The target was a recombinase zinc beta ribbon domain-containing protein from Alphaproteobacteria, possibly just one domain of it: MTSSATKWKNAHPKAVWAQQALRSAVKRGLIIQQPCEQCGALDAEAHHDDYDKPMVVRWLCRLHHRREHIRLKCEAING

The starting binder was an antibody Fv: VH: QVQLVQSGAEVKKPGASVKVSCKAFGYTFTSYAIHWVRQAPGQGLEWVGWIAPKLGNTNYAQKFQGRVTMTRDTSISTAYMELSRLRSDDTAVYYCARLNQEIPAFDIWGQGTMVTVSS VL: DIQMTQSPSSVSASVGDRVTIACRASESIDKNVNWYQQRPGKAPQLLIYAADNLQSGVPSRFSGSGSGTDFTLTINSLQPEDFATYYCQQILEAPFTFGGGTKLEIK

Predicted structure:
């Protein structure tokens, strides 16, 4: 059965590749998870500004990660 | 039983530094960021910055960048805020507060530390 | 930076009154606003989070509402212990700014 997460992954292969490369790097200790850059929350997720640069990430909690995606979407529309 | 206990009041001269401590009780210190907020007498609340105790990451309001340093000692569950080159308008009560990231909000506050800067 | 504007700066009311305090954000912050109560000489205490959720132990006479830029804190049937200063705070973006405060005085 294909979930919403799986459908998204099939539609975004570059993002999936970057996320998998990062996950591997974190497992290997090459990149250390950091707290949310906005608020210091420990449950931060990795955010890619550029999926062609999988090791270049910002760490944001769920709230601030969603905020950043909205901001970037608004910048793309306006810009 | 969950609480933050701060160090006592300080009186300082202009140009000096002050270091305020904030000791955590009743929860896992390294699991929550500590934010610092100050309040000048008769005034409102002003956000200073935060420290994430696990790795020691910090973020400071631009107004305090270069004068404030936040540190911690995880072995005694204590966060610190040091403010240097003090001036009279740094006179304030300094609070530490725990960020509860699930809601998010500052759900536990220290009792405050009065810092008085006078000639 | 996101500015939070509170009004009124002070209000005088009687026990039993309904009091409403307003907070306006300089840009849309969705529901990312918290309300704190500060009694004289005490640290602030969390009252409401995410615009309209009561923190545990807060009496039901307190309520919050709003989304976007306009938020309100309402106290129904004001009690003597509600005499305090109230602050809103945005938690969307550092610096996590507070409103200027509303001092509630009991007549």
């Amino acid at each position: 059965m294909t979930s919403s997460a799986t459908k998204w992954k099939n539609a975004h292969p570059k993002a999936v590749w970057a996320q998998q490369a990062l996950r591997s790097a974190v497992k290997r200790g090459l990149i250390i998870q950091q707290p949310c850059e906005q608020c210091g929350a420990l449950d931060a997720e990795a955010h890619h500004d550029d999926y062609d640069k999988p090791m270049v990430v910002r760490w944001l909690c769920r709230l601030h990660h969603r905020r950043e995606h909205i901001r970037l979407k608004c910048e793309a529309i306006n810009g | 039983q969950v609480q933050l206990v701060q160090s006592g009041a300080e009186v300082k001269k202009p140009g000096a530094s002050v270091k305020v401590s904030c000791k955590a009780f009743g929860y896992t210190f390294t699991s929550y960021a500590i934010h610092w907020v100050r309040q000048a007498p008769g005034q409102g609340l002003e956000w200073v910055g935060w420290i994430a105790p696990k790795l020691g990451n910090t973020n400071y309001a631009q107004k305090f960048q270069g004068r404030v340093t936040m540190t911690r000692d995880t072995s005694i569950s204590t966060a610190y805020m040091e403010l240097s080159r003090l001036r009279s308008d740094d006179t304030a009560v300094y609070y530490c507060a725990r960020l509860n990231q699930e809601i998010p909000a500052f759900d536990i506050w220290g009792q405050g530390t009065m810092v008085t800067v006078s000639s | 930076d996101i500015q939070m504007t509170q009004s009124p700066s002070s209000v005088s009311a009687s026990v039993g009154d309904r009091v409403t305090i307003a907070c306006r954000a300089s840009e849309s912050i969705d529901k990312n606003v918290n309300w704190y109560q500060q009694r004289p000489g005490k640290a602030p205490q969390l009252l409401i989070y995410a615009a309209d959720n009561l923190q545990s132990g807060v009496p039901s006479r307190f309520s919050g509402s709003g989304s976007g830029t306009d938020f309100t804190l309402t106290i129904n049937s004001l009690q003597p212990e509600d005499f305090a200063t109230y602050y809103c705070q945005q938690i969307l973006e550092a610096p996590f700014t507070f409103g200027g405060g509303t001092k509630l005085e009991i007549k």

Antibody residues are marked HC (heavy chain) or LC (light chain) and numbered sequentially along each chain, while unmarked residues belong to the target. All structures and outcomes here are computed predictions, not experimental measurements.

The site comprised a target loop running from I32 to D43, the nearby C61, and a helix carrying L63, H64, R67 and I70. At the start, HC W50 lay along C36 to G40, and HC H35, HC W50, HC N59 and LC A94 hydrogen bonded to the loop's backbone. On the helix, LC E27 and LC E93 formed salt bridges with R67. This design was the first reference, the best design so far against which each variant was compared.

## Variant 1: Larger side chains in CDR-H2

HC A52→Y with HC N59→M was predicted to impair binding. HC A52 had rested against P35, and HC N59 had hydrogen bonded to the backbone of E37. The variant could not be placed reliably on the target, so its contacts were unknown. Tyrosine may have been too bulky beside P35, and methionine lacks asparagine's hydrogen-bonding amide, but neither mutation was tested alone.

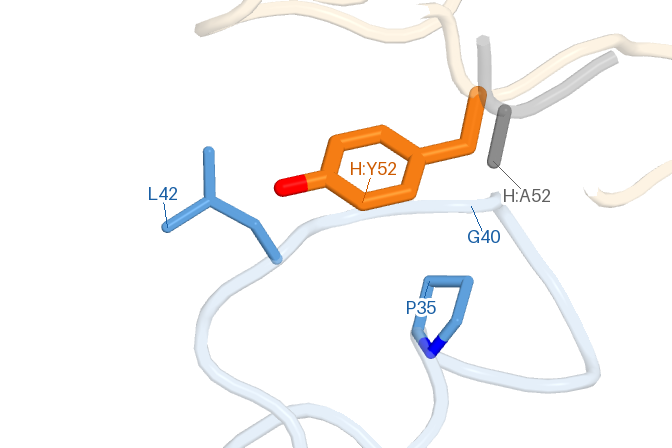
HC A52→Y near P35, G40 and L42, with the old side chain gray, the new one orange and target residues blue. In every panel, a dashed line is a polar contact in that particular model; the text goes by what most predictions agree on, which may be fewer bonds.

## Variant 2: Polar residues around C39

HC Y32→H, HC N59→M, HC L99→Q and LC F96→D together ranked lower than the reference. Originally, HC Y32 grazed L42, HC N59 bonded to the E37 backbone, HC L99 touched C39, and LC F96 nestled against Q38, C39 and H64. No dependable binding geometry emerged for the variant. One plausible cost was replacing the hydrophobic cover over C39 with polar and charged groups, which are harder to remove from water.

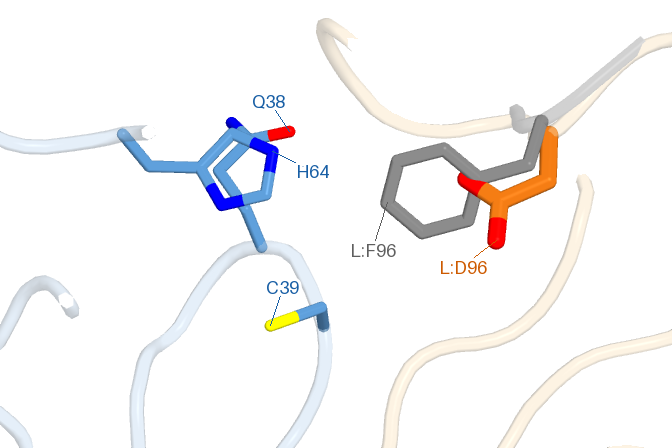
LC F96→D beside Q38, C39 and H64, with the variant overlaid on the reference pose.

## Variant 3: Two positive charges

The pair HC E102→R and LC F96→K was predicted to be deleterious. HC E102 had sat near the similarly negative D43, so arginine might have turned repulsion into attraction. Lysine, however, put a charge where the LC F96 ring had met Q38, C39 and H64. That may have outweighed any gain, although the modelled complex was too uncertain to show either effect.

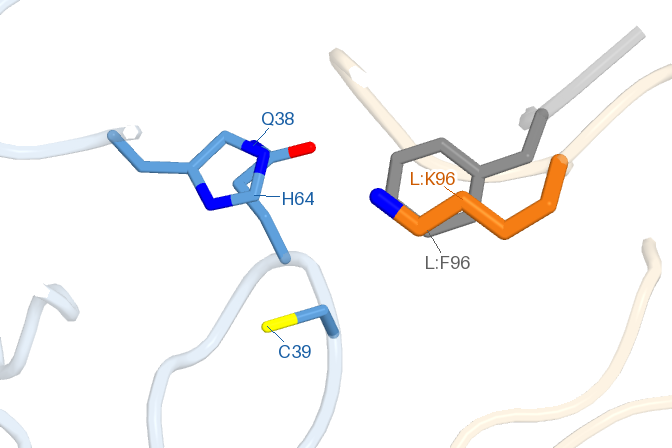
LC F96→K with Q38, C39 and H64.

## Variant 4: The tip of CDR-H3

Combining HC Q101→L and HC E102→Y lowered the ranking. In the reference, HC Q101 leaned on A41 and HC E102 lay close to D43, while the variant's position on the target was unresolved. Removing the like charge had again brought no net benefit. Perhaps this edge of the site suited polar side chains, but the contacts did not settle the question.

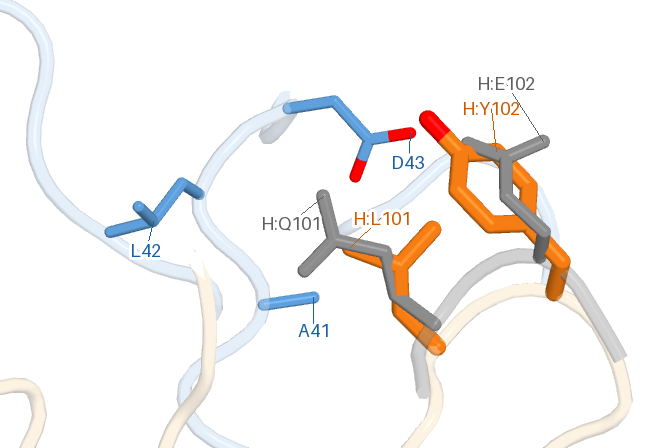
HC Q101→L and HC E102→Y near A41, L42 and D43.

## Variant 5: Changes facing loop and helix

HC L55→N, HC P104→L, LC Q55→E and LC E93→R were predicted to be neutral as a set, and were not kept. HC L55 had only skimmed I32 to P35, whereas asparagine hydrogen bonded to Q34 and sat against P35. HC L104 retained proline's contact with L63 and also reached H64. LC position 55 had no stable contact in either form.

Meanwhile, LC R93 merely brushed Q38, and R67 lost its salt bridges to both LC position 93 and LC E27. The gains and losses may have cancelled.

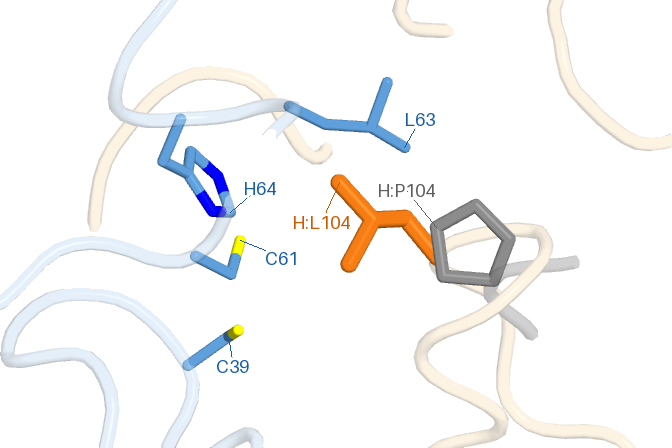
HC P104→L with C39, C61, L63 and H64.

## Variant 6: Redistributing bulk along the loop

A variant carrying HC T30→M, HC A33→F, HC W50→N and LC A94→R ranked lower. HC W50 had spanned C36 to G40 and, like LC A94, hydrogen bonded to the Q38 backbone. HC A33 had sat against G40, with HC T30 just reaching L42. The new contacts could not be assigned. Asparagine cannot supply tryptophan's broad surface, and large replacements for the alanines may have crowded the loop.

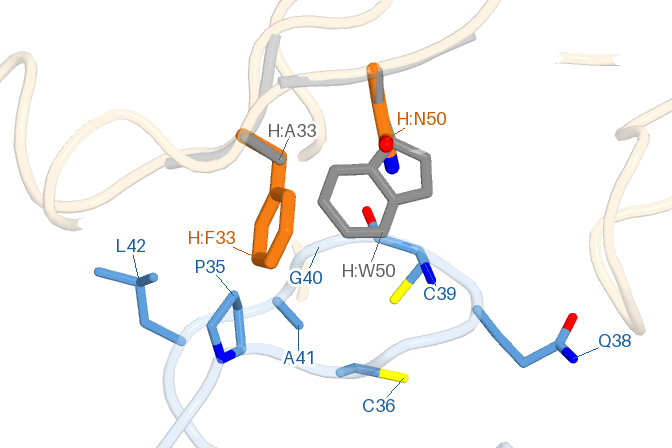
HC W50→N and HC A33→F overlaid on the reference pose, near target residues including C36, Q38, C39 and G40.

## Variant 7: Tyrosine at HC 99

HC L99→Y with LC V33→L was predicted to improve binding, and both mutations entered the reference. Tyrosine contacted C39 as leucine had, LC position 33 made no lasting target contact before or after, and HC P104 loosened from L63. These contacts did not explain the gain. A flat ring may have fitted better over C39, though an indirect contribution from LC L33 remained possible.

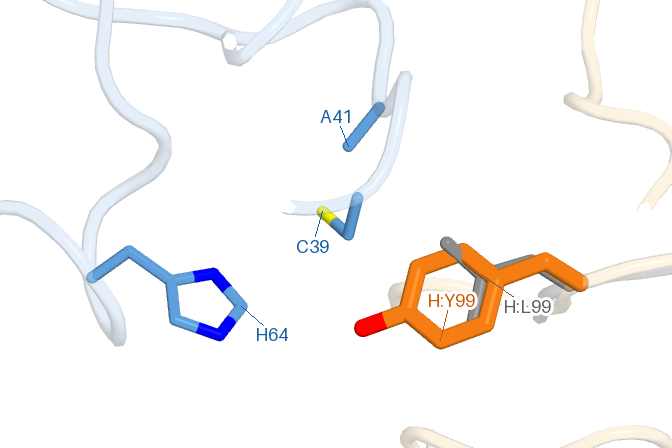
HC L99→Y with C39, A41 and H64.

## Variant 8: Larger residues in four CDRs

HC S31→R, HC P104→W, LC S28→W and LC F96→Y ranked far below the new reference. The first three positions had made only glancing contact with L42, L63 and R67, respectively, while LC F96 had fitted against Q38, C39 and H64. With no trustworthy complex to inspect, crowding by the tryptophans or a poorly accommodated tyrosine hydroxyl could only be suspected.

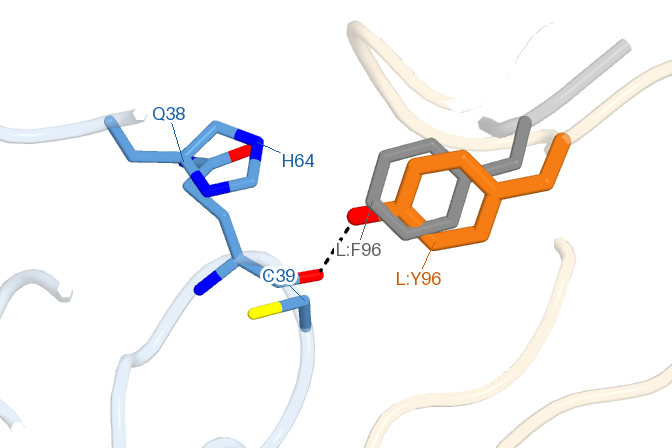
LC F96→Y beside Q38, C39 and H64.

## Variant 9: Histidine at HC 104

On its own, HC P104→H was predicted to be beneficial and was carried forward. Proline had scarcely reached L63 in the reference, whereas histidine settled against it. Here the gain belonged to a single mutation. Histidine's ring extends farther from the backbone than proline's and offers a flat face to leucine, which probably restored the packing loosened in variant 7.

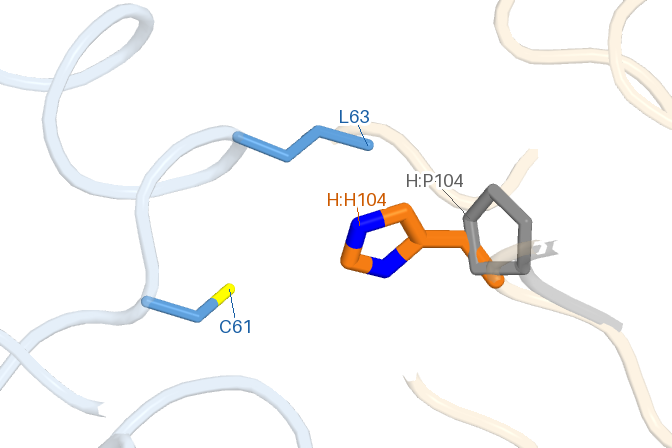
HC P104→H beside C61 and L63.

## Variant 10: CDR-H3 and two light-chain acids

HC Y99→L, HC Q101→N, LC D30→G and LC E93→F were predicted to be strongly deleterious together. HC L99 still touched C39, HC N101 kept the A41 contact and added a hydrogen bond to D43, and HC H104 gained contact with C61. LC position 30 did not engage the target steadily in either form.

LC F93 lay against R67 but could not pair with its charge, and the LC E27 salt bridge vanished too. Losing those bridges, the tyrosine, or both probably outweighed the added contacts.

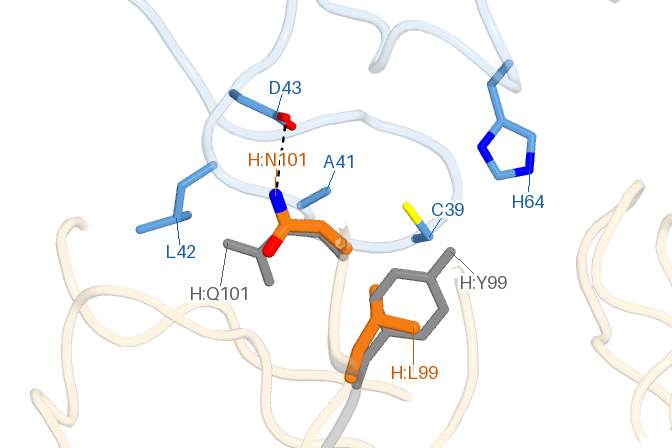
HC Q101→N and HC Y99→L with C39, A41, L42, D43 and H64.

## Variant 11: Both ends of the site

HC N57→W, LC E27→Q, LC L92→R and LC F96→Y ranked far lower. HC N57 had hydrogen bonded to Q34 and touched P35, and LC E27 had paired with R67. LC L92 had lain against R67 while its backbone bonded to H64, which LC F96 also contacted. The variant found no convincing placement. Removing an acid and adding an arginine near R67 could have caused repulsion, but the aromatic mutations may also have contributed.

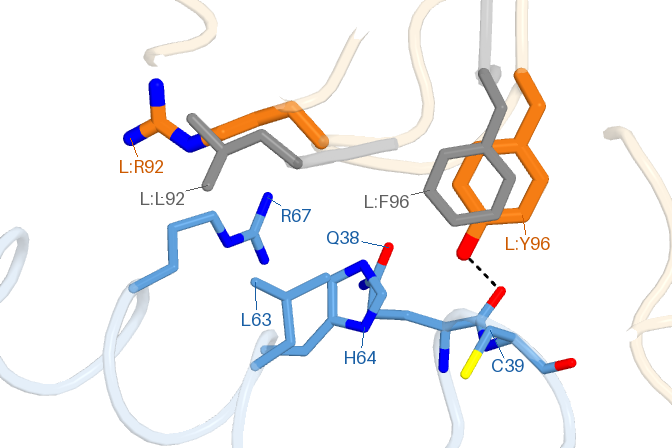
LC F96→Y and LC L92→R with Q38, C39, L63, H64 and R67.

## Variant 12: Threonine at HC 99

The single mutation HC Y99→T was predicted to impair binding. Where tyrosine had pressed against C39, threonine hardly reached it, and HC H35 lost its packing against the same cysteine. Leucine and tyrosine had both maintained that packing, suggesting that this position needed a side chain long enough to cover C39.

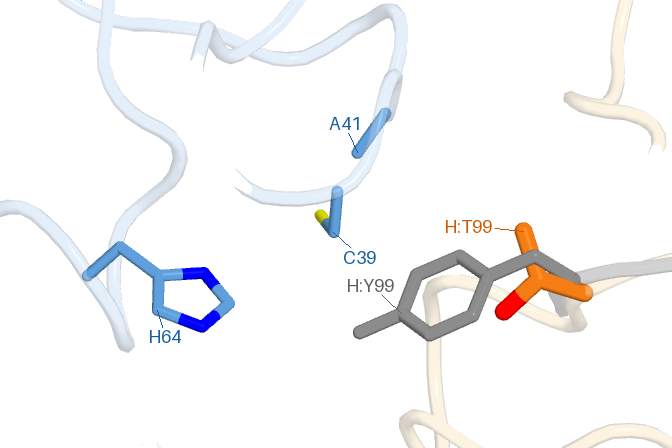
HC Y99→T with C39, A41 and H64.

## Variant 13: Histidine in CDR-L2

LC Q55→H left the ranking essentially unchanged and was not adopted. Neither glutamine nor histidine made a persistent target contact. Glutamate had made none in variant 5 either, consistent with a position outside the interface.

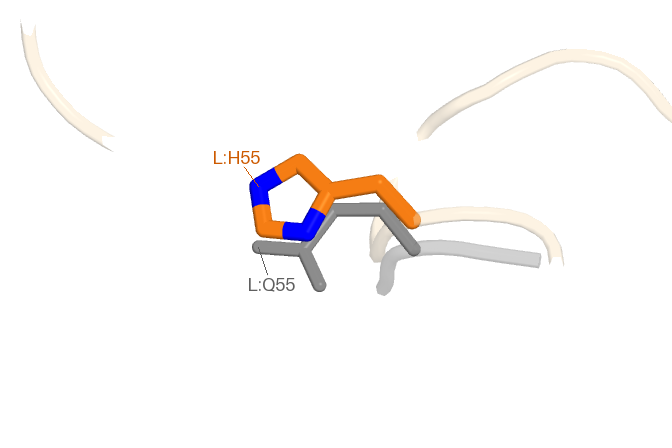
LC Q55→H, with no target residue close enough to be drawn.

## Variant 14: CDR-H1, CDR-L1 and CDR-L3

HC T30→I, LC I29→V, LC N32→G and LC L92→I ranked higher, and all four joined the reference. HC I30 brushed L42 as threonine had, and LC V29 came into light contact with R67. LC G32 gave up asparagine's contact with L63, while LC I92 now met L63 as well as R67 but lost the backbone hydrogen bond to H64.

Elsewhere, the LC S28 backbone gained a hydrogen bond to R67, HC A52 reached G40, and LC F96 parted from H64. The light chain seemed to have traded contact at H64 for a better fit around R67, although no one mutation could be credited.

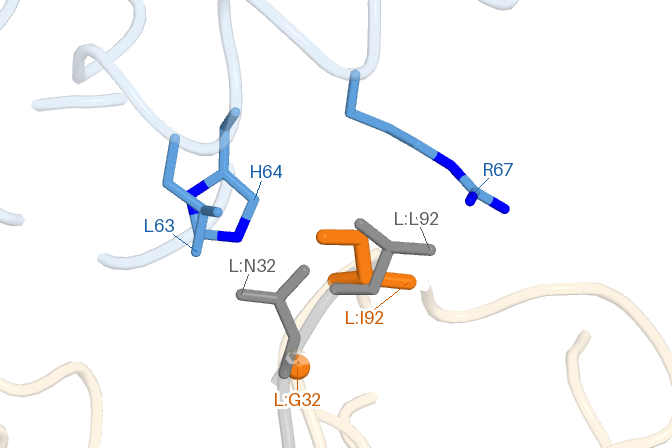
LC L92→I and LC N32→G beside L63, H64 and R67.

## Variant 15: Two histidines and two other sites

The combination of HC I30→W, HC H35→L, HC H104→V and LC S28→Q was predicted to impair binding severely. HC H35 had both touched C39 and hydrogen bonded to its backbone. HC H104 had rested on L63, HC I30 had grazed L42, and the LC S28 backbone had bonded to R67. The new arrangement was too uncertain to read, but leucine cannot reproduce histidine's hydrogen bond, and valine may have fallen short of L63.

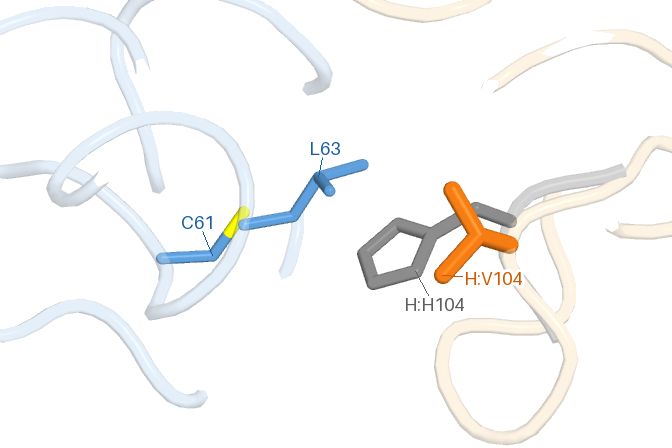
HC H104→V near C61 and L63, with the variant overlaid on the reference pose.

## Variant 16: Leucine and methionine in CDR-H1

HC I30→L with HC H35→M ranked lower than the reference. HC position 30 kept its faint contact with L42. Methionine still lay against C39, but histidine's hydrogen bond to the backbone was gone. That loss was the likeliest cause, since covering a polar backbone group without giving it a partner is usually costly.

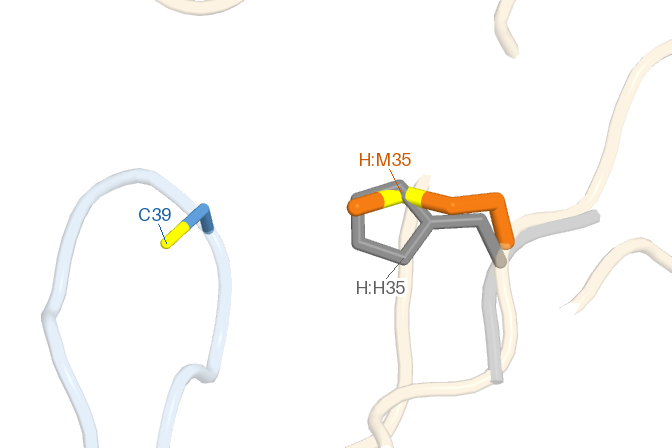
HC H35→M beside C39.

## The final design and what the target wanted

The best design was variant 14, with this sequence: VH: QVQLVQSGAEVKKPGASVKVSCKAFGYTFISYAIHWVRQAPGQGLEWVGWIAPKLGNTNYAQKFQGRVTMTRDTSISTAYMELSRLRSDDTAVYYCARYNQEIHAFDIWGQGTMVTVSS VL: DIQMTQSPSSVSASVGDRVTIACRASESVDKGLNWYQQRPGKAPQLLIYAADNLQSGVPSRFSGSGSGTDFTLTINSLQPEDFATYYCQQIIEAPFTFGGGTKLEIK

It carried HC T30→I, HC L99→Y, HC P104→H, LC I29→V, LC N32→G, LC V33→L and LC L92→I. It ranked far higher than the start, and its interface was predicted with moderate confidence.

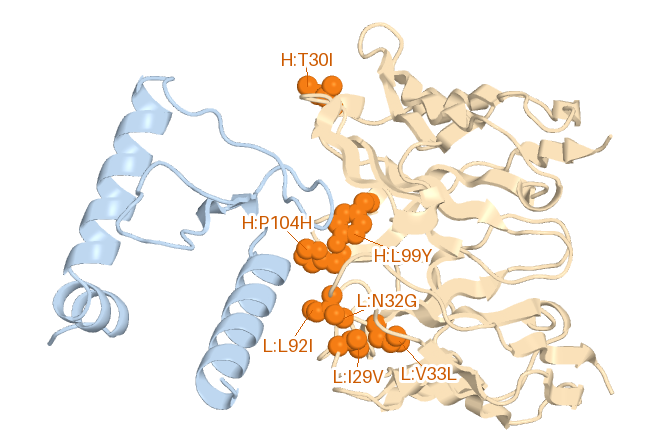
The final complex, with the target pale blue, the binder pale orange and side chains that differ from the start as orange spheres.

Along the target loop, the predictions favored broad side chains combined with hydrogen bonds to the backbone. HC W50, HC Y99 and LC F96 surrounded C39 with aromatic surface, while HC H35, HC W50, HC N59 and LC A94 bonded to the backbone from E37 to C39, and HC N57 bonded to Q34. Small residues remained at HC A33 and HC A52. On the helix, the predictions favored enough reach to meet L63, as with HC H104 and LC I92, and acids at LC E27 and LC E93 to pair with R67.

They argued against shortening HC position 99, removing the hydrogen bond from HC H35, or stripping negative charge from around R67. Every variant that replaced LC F96 or HC W50, or enlarged the alanines beside the loop, also ranked lower, though always with other mutations present.